An arginine near the end of the chain, long, flexible and positively charged, stands out in the site considered here. It belongs to the target, a DUF4325 domain-containing protein from Methanosphaera, or possibly one domain of it.

Target sequence: MKKIILNEIYSSHLEMSFTAEDLFTNQINNNDFSEIIIDFTGITFMSLSFTQEYVYQKTHTSKKITEIKMHEDIKPMLELVEKREK

Starting minibinder, 68 residues: SREERRERLRQLIALMKRKIKEMLGDEDPDAVLRRFMDVDEDEDFTDEELAAIFRLFMRWLARRKAQQ

Folding the sequences together gives this model.
């Protein structure tokens, strides 16, 4: 199991789709771990573009993704995008 | 139709840029909007989705203004 703390690698504001691409290419899918814990501590904003790419990548990875410490302020954006993915 | 939904998206983008100009004044509306969304104008959003996007945008914009 690997734990990724987003704010240690990126920023409190996740704005660009390429940031989500980098997360999956260079932190999640680049190793042999089967389970990844994504820690949202300190993340206070997710743009629509980041969130669309994030959810796309999350639904296409072979890894088991567990999300922790998500601030209530970013949940509505994630819910909007996940609803579209049904 | 899909073209009608695309036109509503274009109208929403124009409204968002006007709100940026009204509330943030000196900032470039295109650059500011890109920080919230980098939108392909061909994206197919429903009216419900556009309403949700606009609500999230206005909340974000108000926070950005408060940081001035």

All structures and effects below were computed by comparing modelled interfaces, and none was measured. Each trial mutated the best design so far, the incumbent. The starting design could not be placed on the target with confidence.

## Trial 1: positions 59 and 60

The binder's third helix received R to H at position 59 and W to L at position 60, neither of which had reliable contacts. In simulations, the variant was predicted to bind less favorably than the incumbent. Its placement was also uncertain, leaving the loss unexplained.

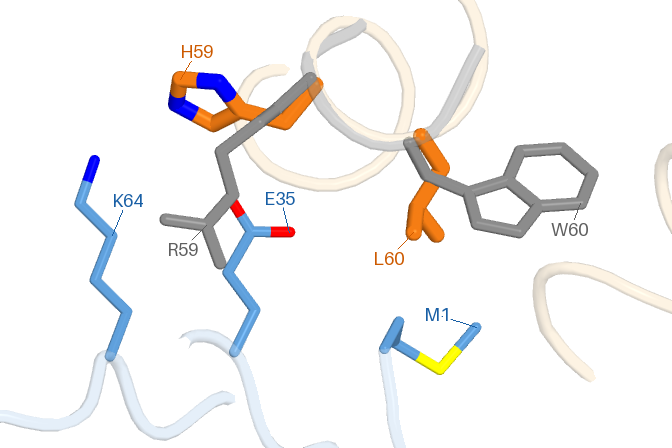
R to H at 59 and W to L at 60 are shown near target M1, E35 and K64, with the old binder laid onto the new pose, old side chains gray, new ones orange and target residues blue. In every panel, a dashed line is a polar contact in that particular model; some don't hold up in repeat predictions, and the text doesn't count them.

## Trial 2: positions 59 and 63

R to M at position 59 and R to Q at position 63 removed two positive charges, with no known partners, from the same helix. The pair decreased predicted affinity. Again no dependable pose emerged to suggest why.

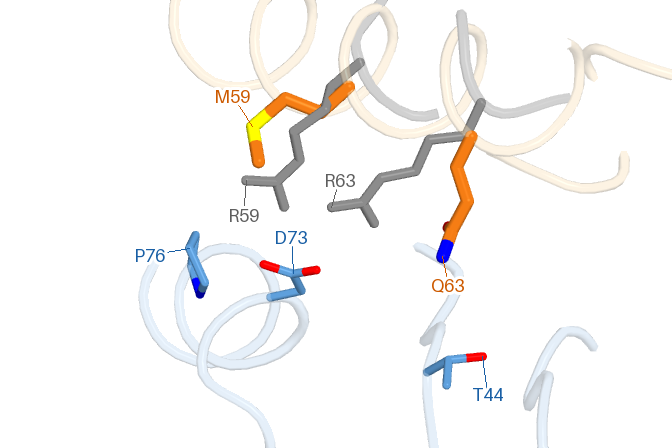
R to M at 59 and R to Q at 63 are shown with target T44, D73 and P76.

## Trial 3: position 35

R to N at position 35 shortened a second-helix residue whose contacts were likewise unknown. Predicted binding went down. The complex remained unresolved, and the starting design stayed the incumbent.

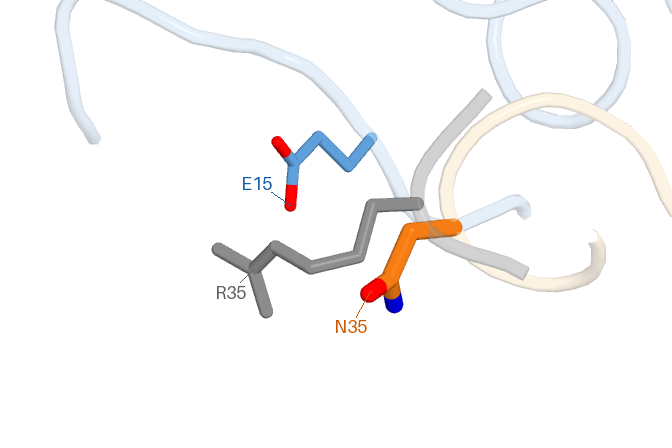
R to N at 35 is shown with target E15.

## Trial 4: position 38

D to E at position 38 lengthened an acidic loop residue that had no established contacts. According to the prediction, the variant bound better and became the incumbent. A credible pose now appeared, with E38 resting against target S49 and hydrogen bonding to it through the binder's backbone. The extra methylene may have helped the loop settle there.

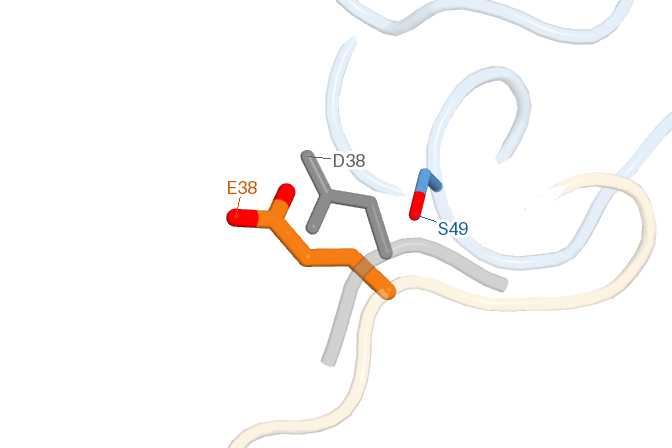
D to E at 38 is shown with target S49.

## Trial 5: position 36

F to A at position 36 removed a second-helix ring that lay against target F45 and M77, while the residue's backbone hydrogen bonded to that of target L48. The predicted advantage went to the incumbent by a wide margin. The variant lost its defined pose, suggesting that the ring anchored the binder on this hydrophobic patch.

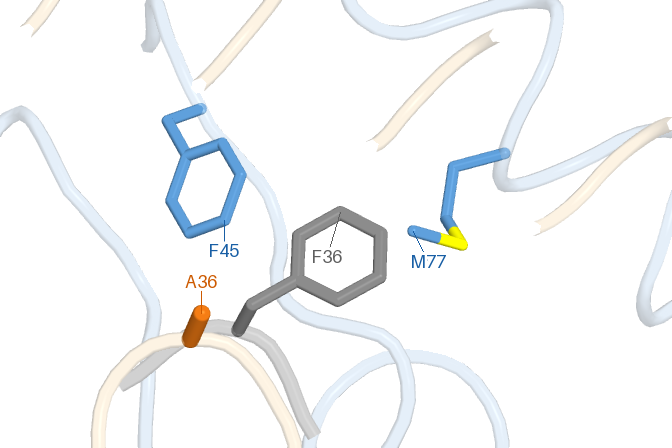
F to A at 36 is shown with target F45 and M77, the variant laid onto the earlier design's pose.

## Trial 6: positions 34 and 52

R to I at position 34 replaced a second-helix residue with no stable target contact, and A to E at position 52 enlarged a third-helix residue touching target L80. The modelled variant bound far more favorably and became the incumbent. I34 grazed target E15 and M16, E52 still leaned on L80, and binder E38 gained a hydrogen bond to the backbone of target S17. The loop may have become better seated, but neither mutation could be credited alone.

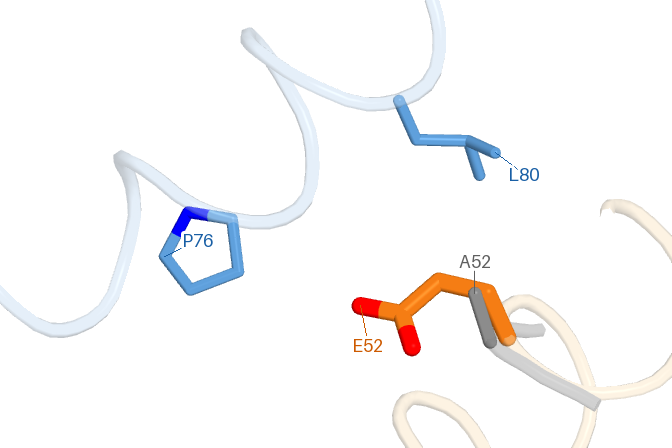
A to E at 52 is shown with target P76 and L80.

## Trial 7: positions 38 and 59

This trial combined E to Q at position 38 with R to H at position 59. Binder E38 had hydrogen bonded to target S17, including its backbone, and to S49, while R59 formed a salt bridge with target D73. Predicted affinity decreased sharply. Q38 still bonded to both serines but lost the S17 backbone, and H59 held no lasting contact. Either lost charge could have been responsible.

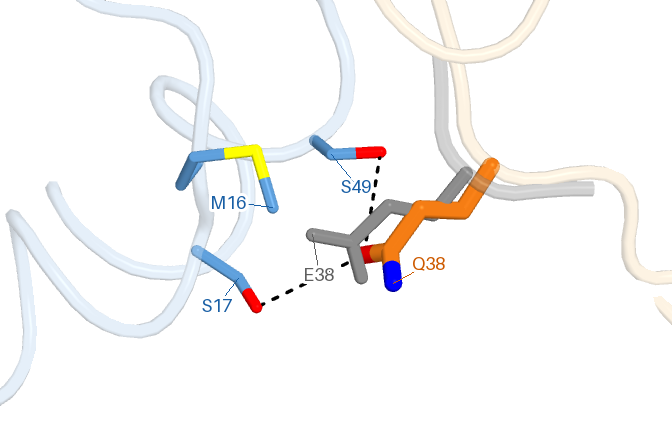
E to Q at 38 is shown with target M16, S17 and S49.

## Trial 8: position 45

F to L at position 45 altered a binder loop residue that lay against target R84, the arginine near the chain's end. Computed binding fell steeply, and the pose became unreliable. A flat aromatic ring can pair favorably with arginine, which leucine probably could not reproduce.

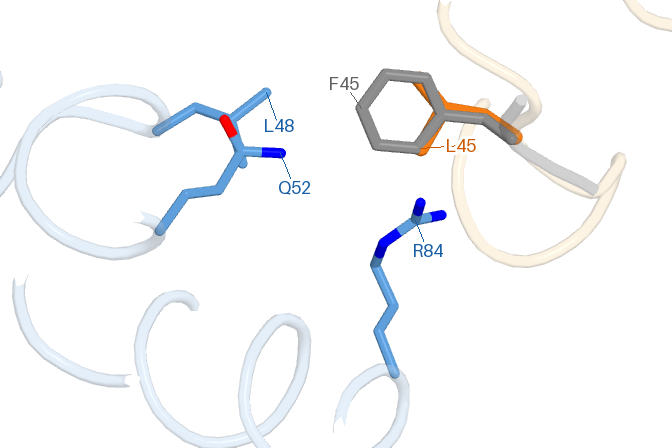
F to L at 45 is shown with target L48, Q52 and R84.

## Trial 9: position 35

R to Q at position 35 neutralized a residue that both touched target E15 and formed a salt bridge with it. The variant was predicted to bind worse than the incumbent. Q35 kept the touch without the bridge. Since asparagine had also fared worse here, the positive charge probably mattered.

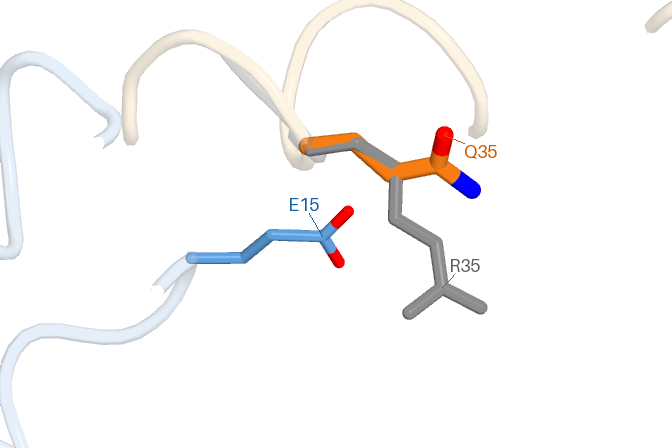
R to Q at 35 is shown with target E15.

## Trial 10: positions 43 and 45

E to R at position 43 and F to M at position 45 changed two loop residues that met target R84, through a salt bridge and packing respectively. The modelled comparison strongly favored the incumbent. The variant had no trustworthy pose. Charge repulsion and loss of the ring were both plausible causes.

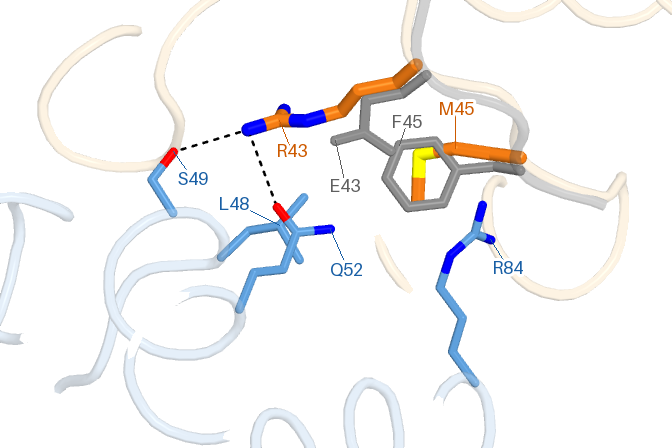
E to R at 43 and F to M at 45 are shown with target L48, S49, Q52 and R84.

## Trial 11: positions 43 and 55

E to R at position 43, replacing that same partner of target R84, came with R to H at position 55, a third-helix residue that only brushed target P76. In simulations, the variant was predicted to bind far less favorably. R43 hydrogen bonded to target S49 and Q52 instead, and H55 made no persistent contact. The lost salt bridge seemed the likelier cause, though the reversal was never tested alone.

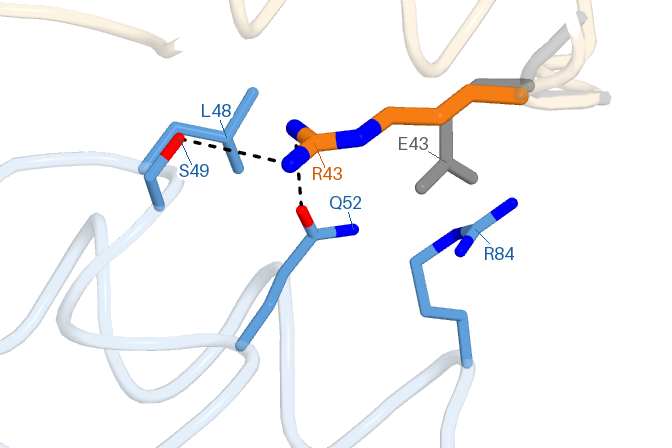
E to R at 43 is shown with target L48, S49, Q52 and R84.

## Trial 12: position 34

I to M at position 34 replaced a residue in light contact with target E15 and M16. The mutation lowered predicted affinity. M34 grazed only M16. Branched isoleucine may have fitted this edge better, but such faint contacts explained little.

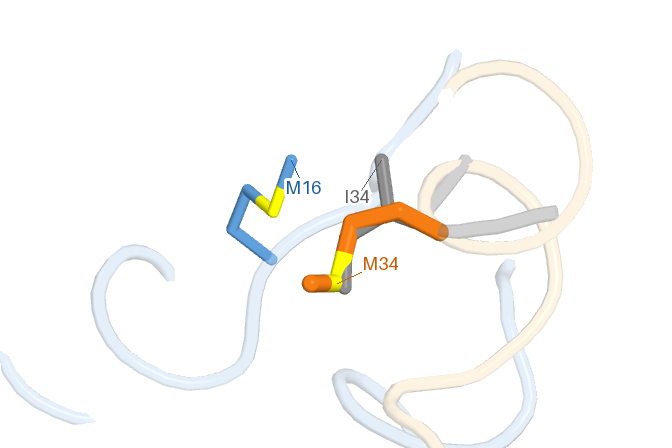
I to M at 34 is shown with target M16.

## Trial 13: position 63

R to V at position 63 replaced the third helix's other salt-bridge partner for target D73. Predicted binding dropped a long way. V63 had no sustained target contact, presumably lacking both the reach and the charge to engage the aspartate.

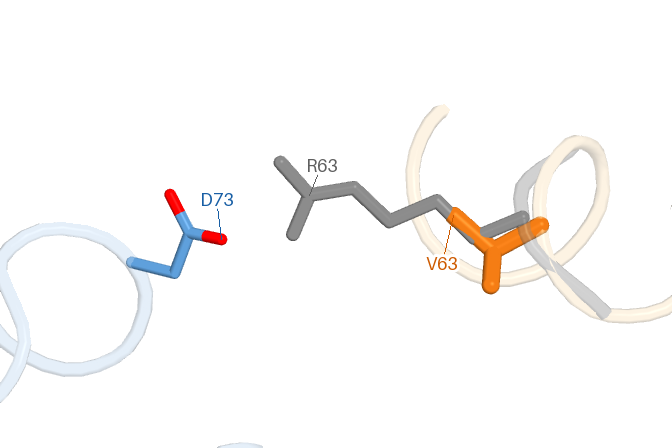
R to V at 63 is shown with target D73.

## Trial 14: position 11

Q to R at position 11 changed a first-helix residue that made no regular target contact. According to the prediction, the variant bound better, and it became the incumbent. R11 did not engage the target either, so contacts could not account for the gain.

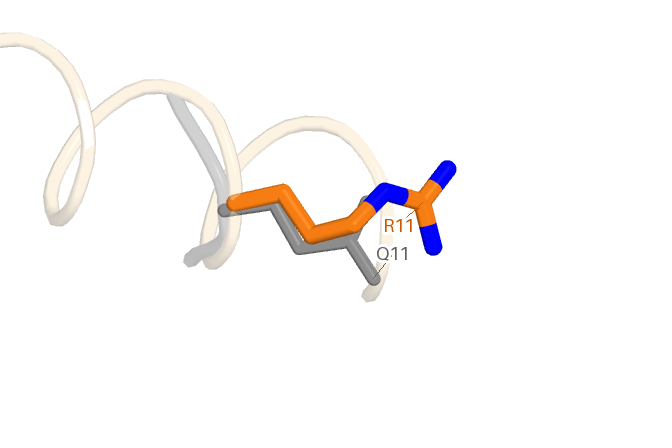
Q to R at 11 is shown with no target residue close enough to draw.

## Trial 15: position 53

I to L at position 53 reshaped a third-helix residue resting on target L48. The computed comparison was roughly a tie, so the incumbent stayed. L53 touched both target L48 and L80, and binder E43 gained a hydrogen bond to target Q52. Either hydrophobic isomer apparently fitted, and the added contacts brought no clear benefit.

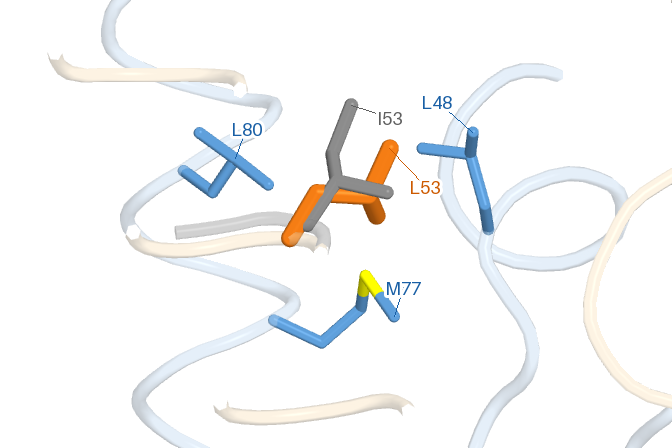
I to L at 53 is shown with target L48, M77 and L80.

## Trial 16: positions 38 and 52

E to D at position 38 and E to A at position 52 restored two starting residues. Binder E38 had engaged target S17 and S49, and E52 had rested on target L80. The variant was predicted to bind less favorably than the incumbent. D38 kept only its backbone hydrogen bond to S49, and A52 scarcely reached L80. Both side chains may have been too short, though their effects were not separated.

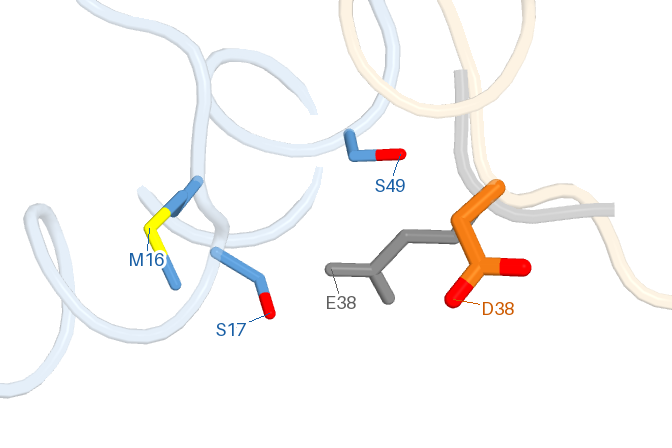
E to D at 38 is shown with target M16, S17 and S49.

## What the predictions favor

The best design came from trial 14 and carried Q to R at position 11, R to I at position 34, D to E at position 38 and A to E at position 52. It had a confidently modelled interface and was predicted to bind far better than the start.

Final sequence: SREERRERLRRLIALMKRKIKEMLGDEDPDAVLIRFMEVDEDEDFTDEELAEIFRLFMRWLARRKAQQ

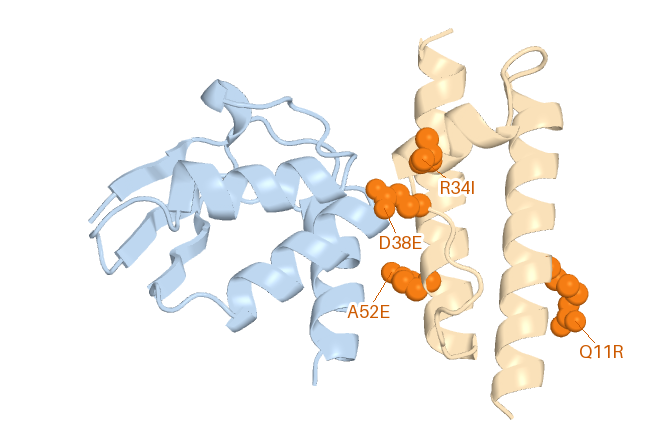
The final complex is shown with the target pale blue, the binder pale orange and the side chains that differ from the start as orange spheres.

The predictions favor a hydrophobic center with an aromatic ring at binder position 36, against target F45 and M77. Binder M37 and isoleucine or leucine at 53 covered target L48, while L56 met target P76 and M77, and W60 met target F45. Glutamate is favored at binder 38, beside target S17 and S49. Isoleucine at 34 and glutamate at 52 were favored as a pair, and arginine at 11 helped for no visible reason.

Around that center, the predictions favor complementary charges: binder arginines at 35 for target E15 and at 59 and 63 for target D73. Target R84 is best met by phenylalanine at binder 45 and acidic residues at 43 and 49, although 49 was never varied. The changes to avoid are removing the rings at 36 or 45, shortening 38, neutralizing the salt-bridging arginines and, probably, presenting a positive charge to target R84.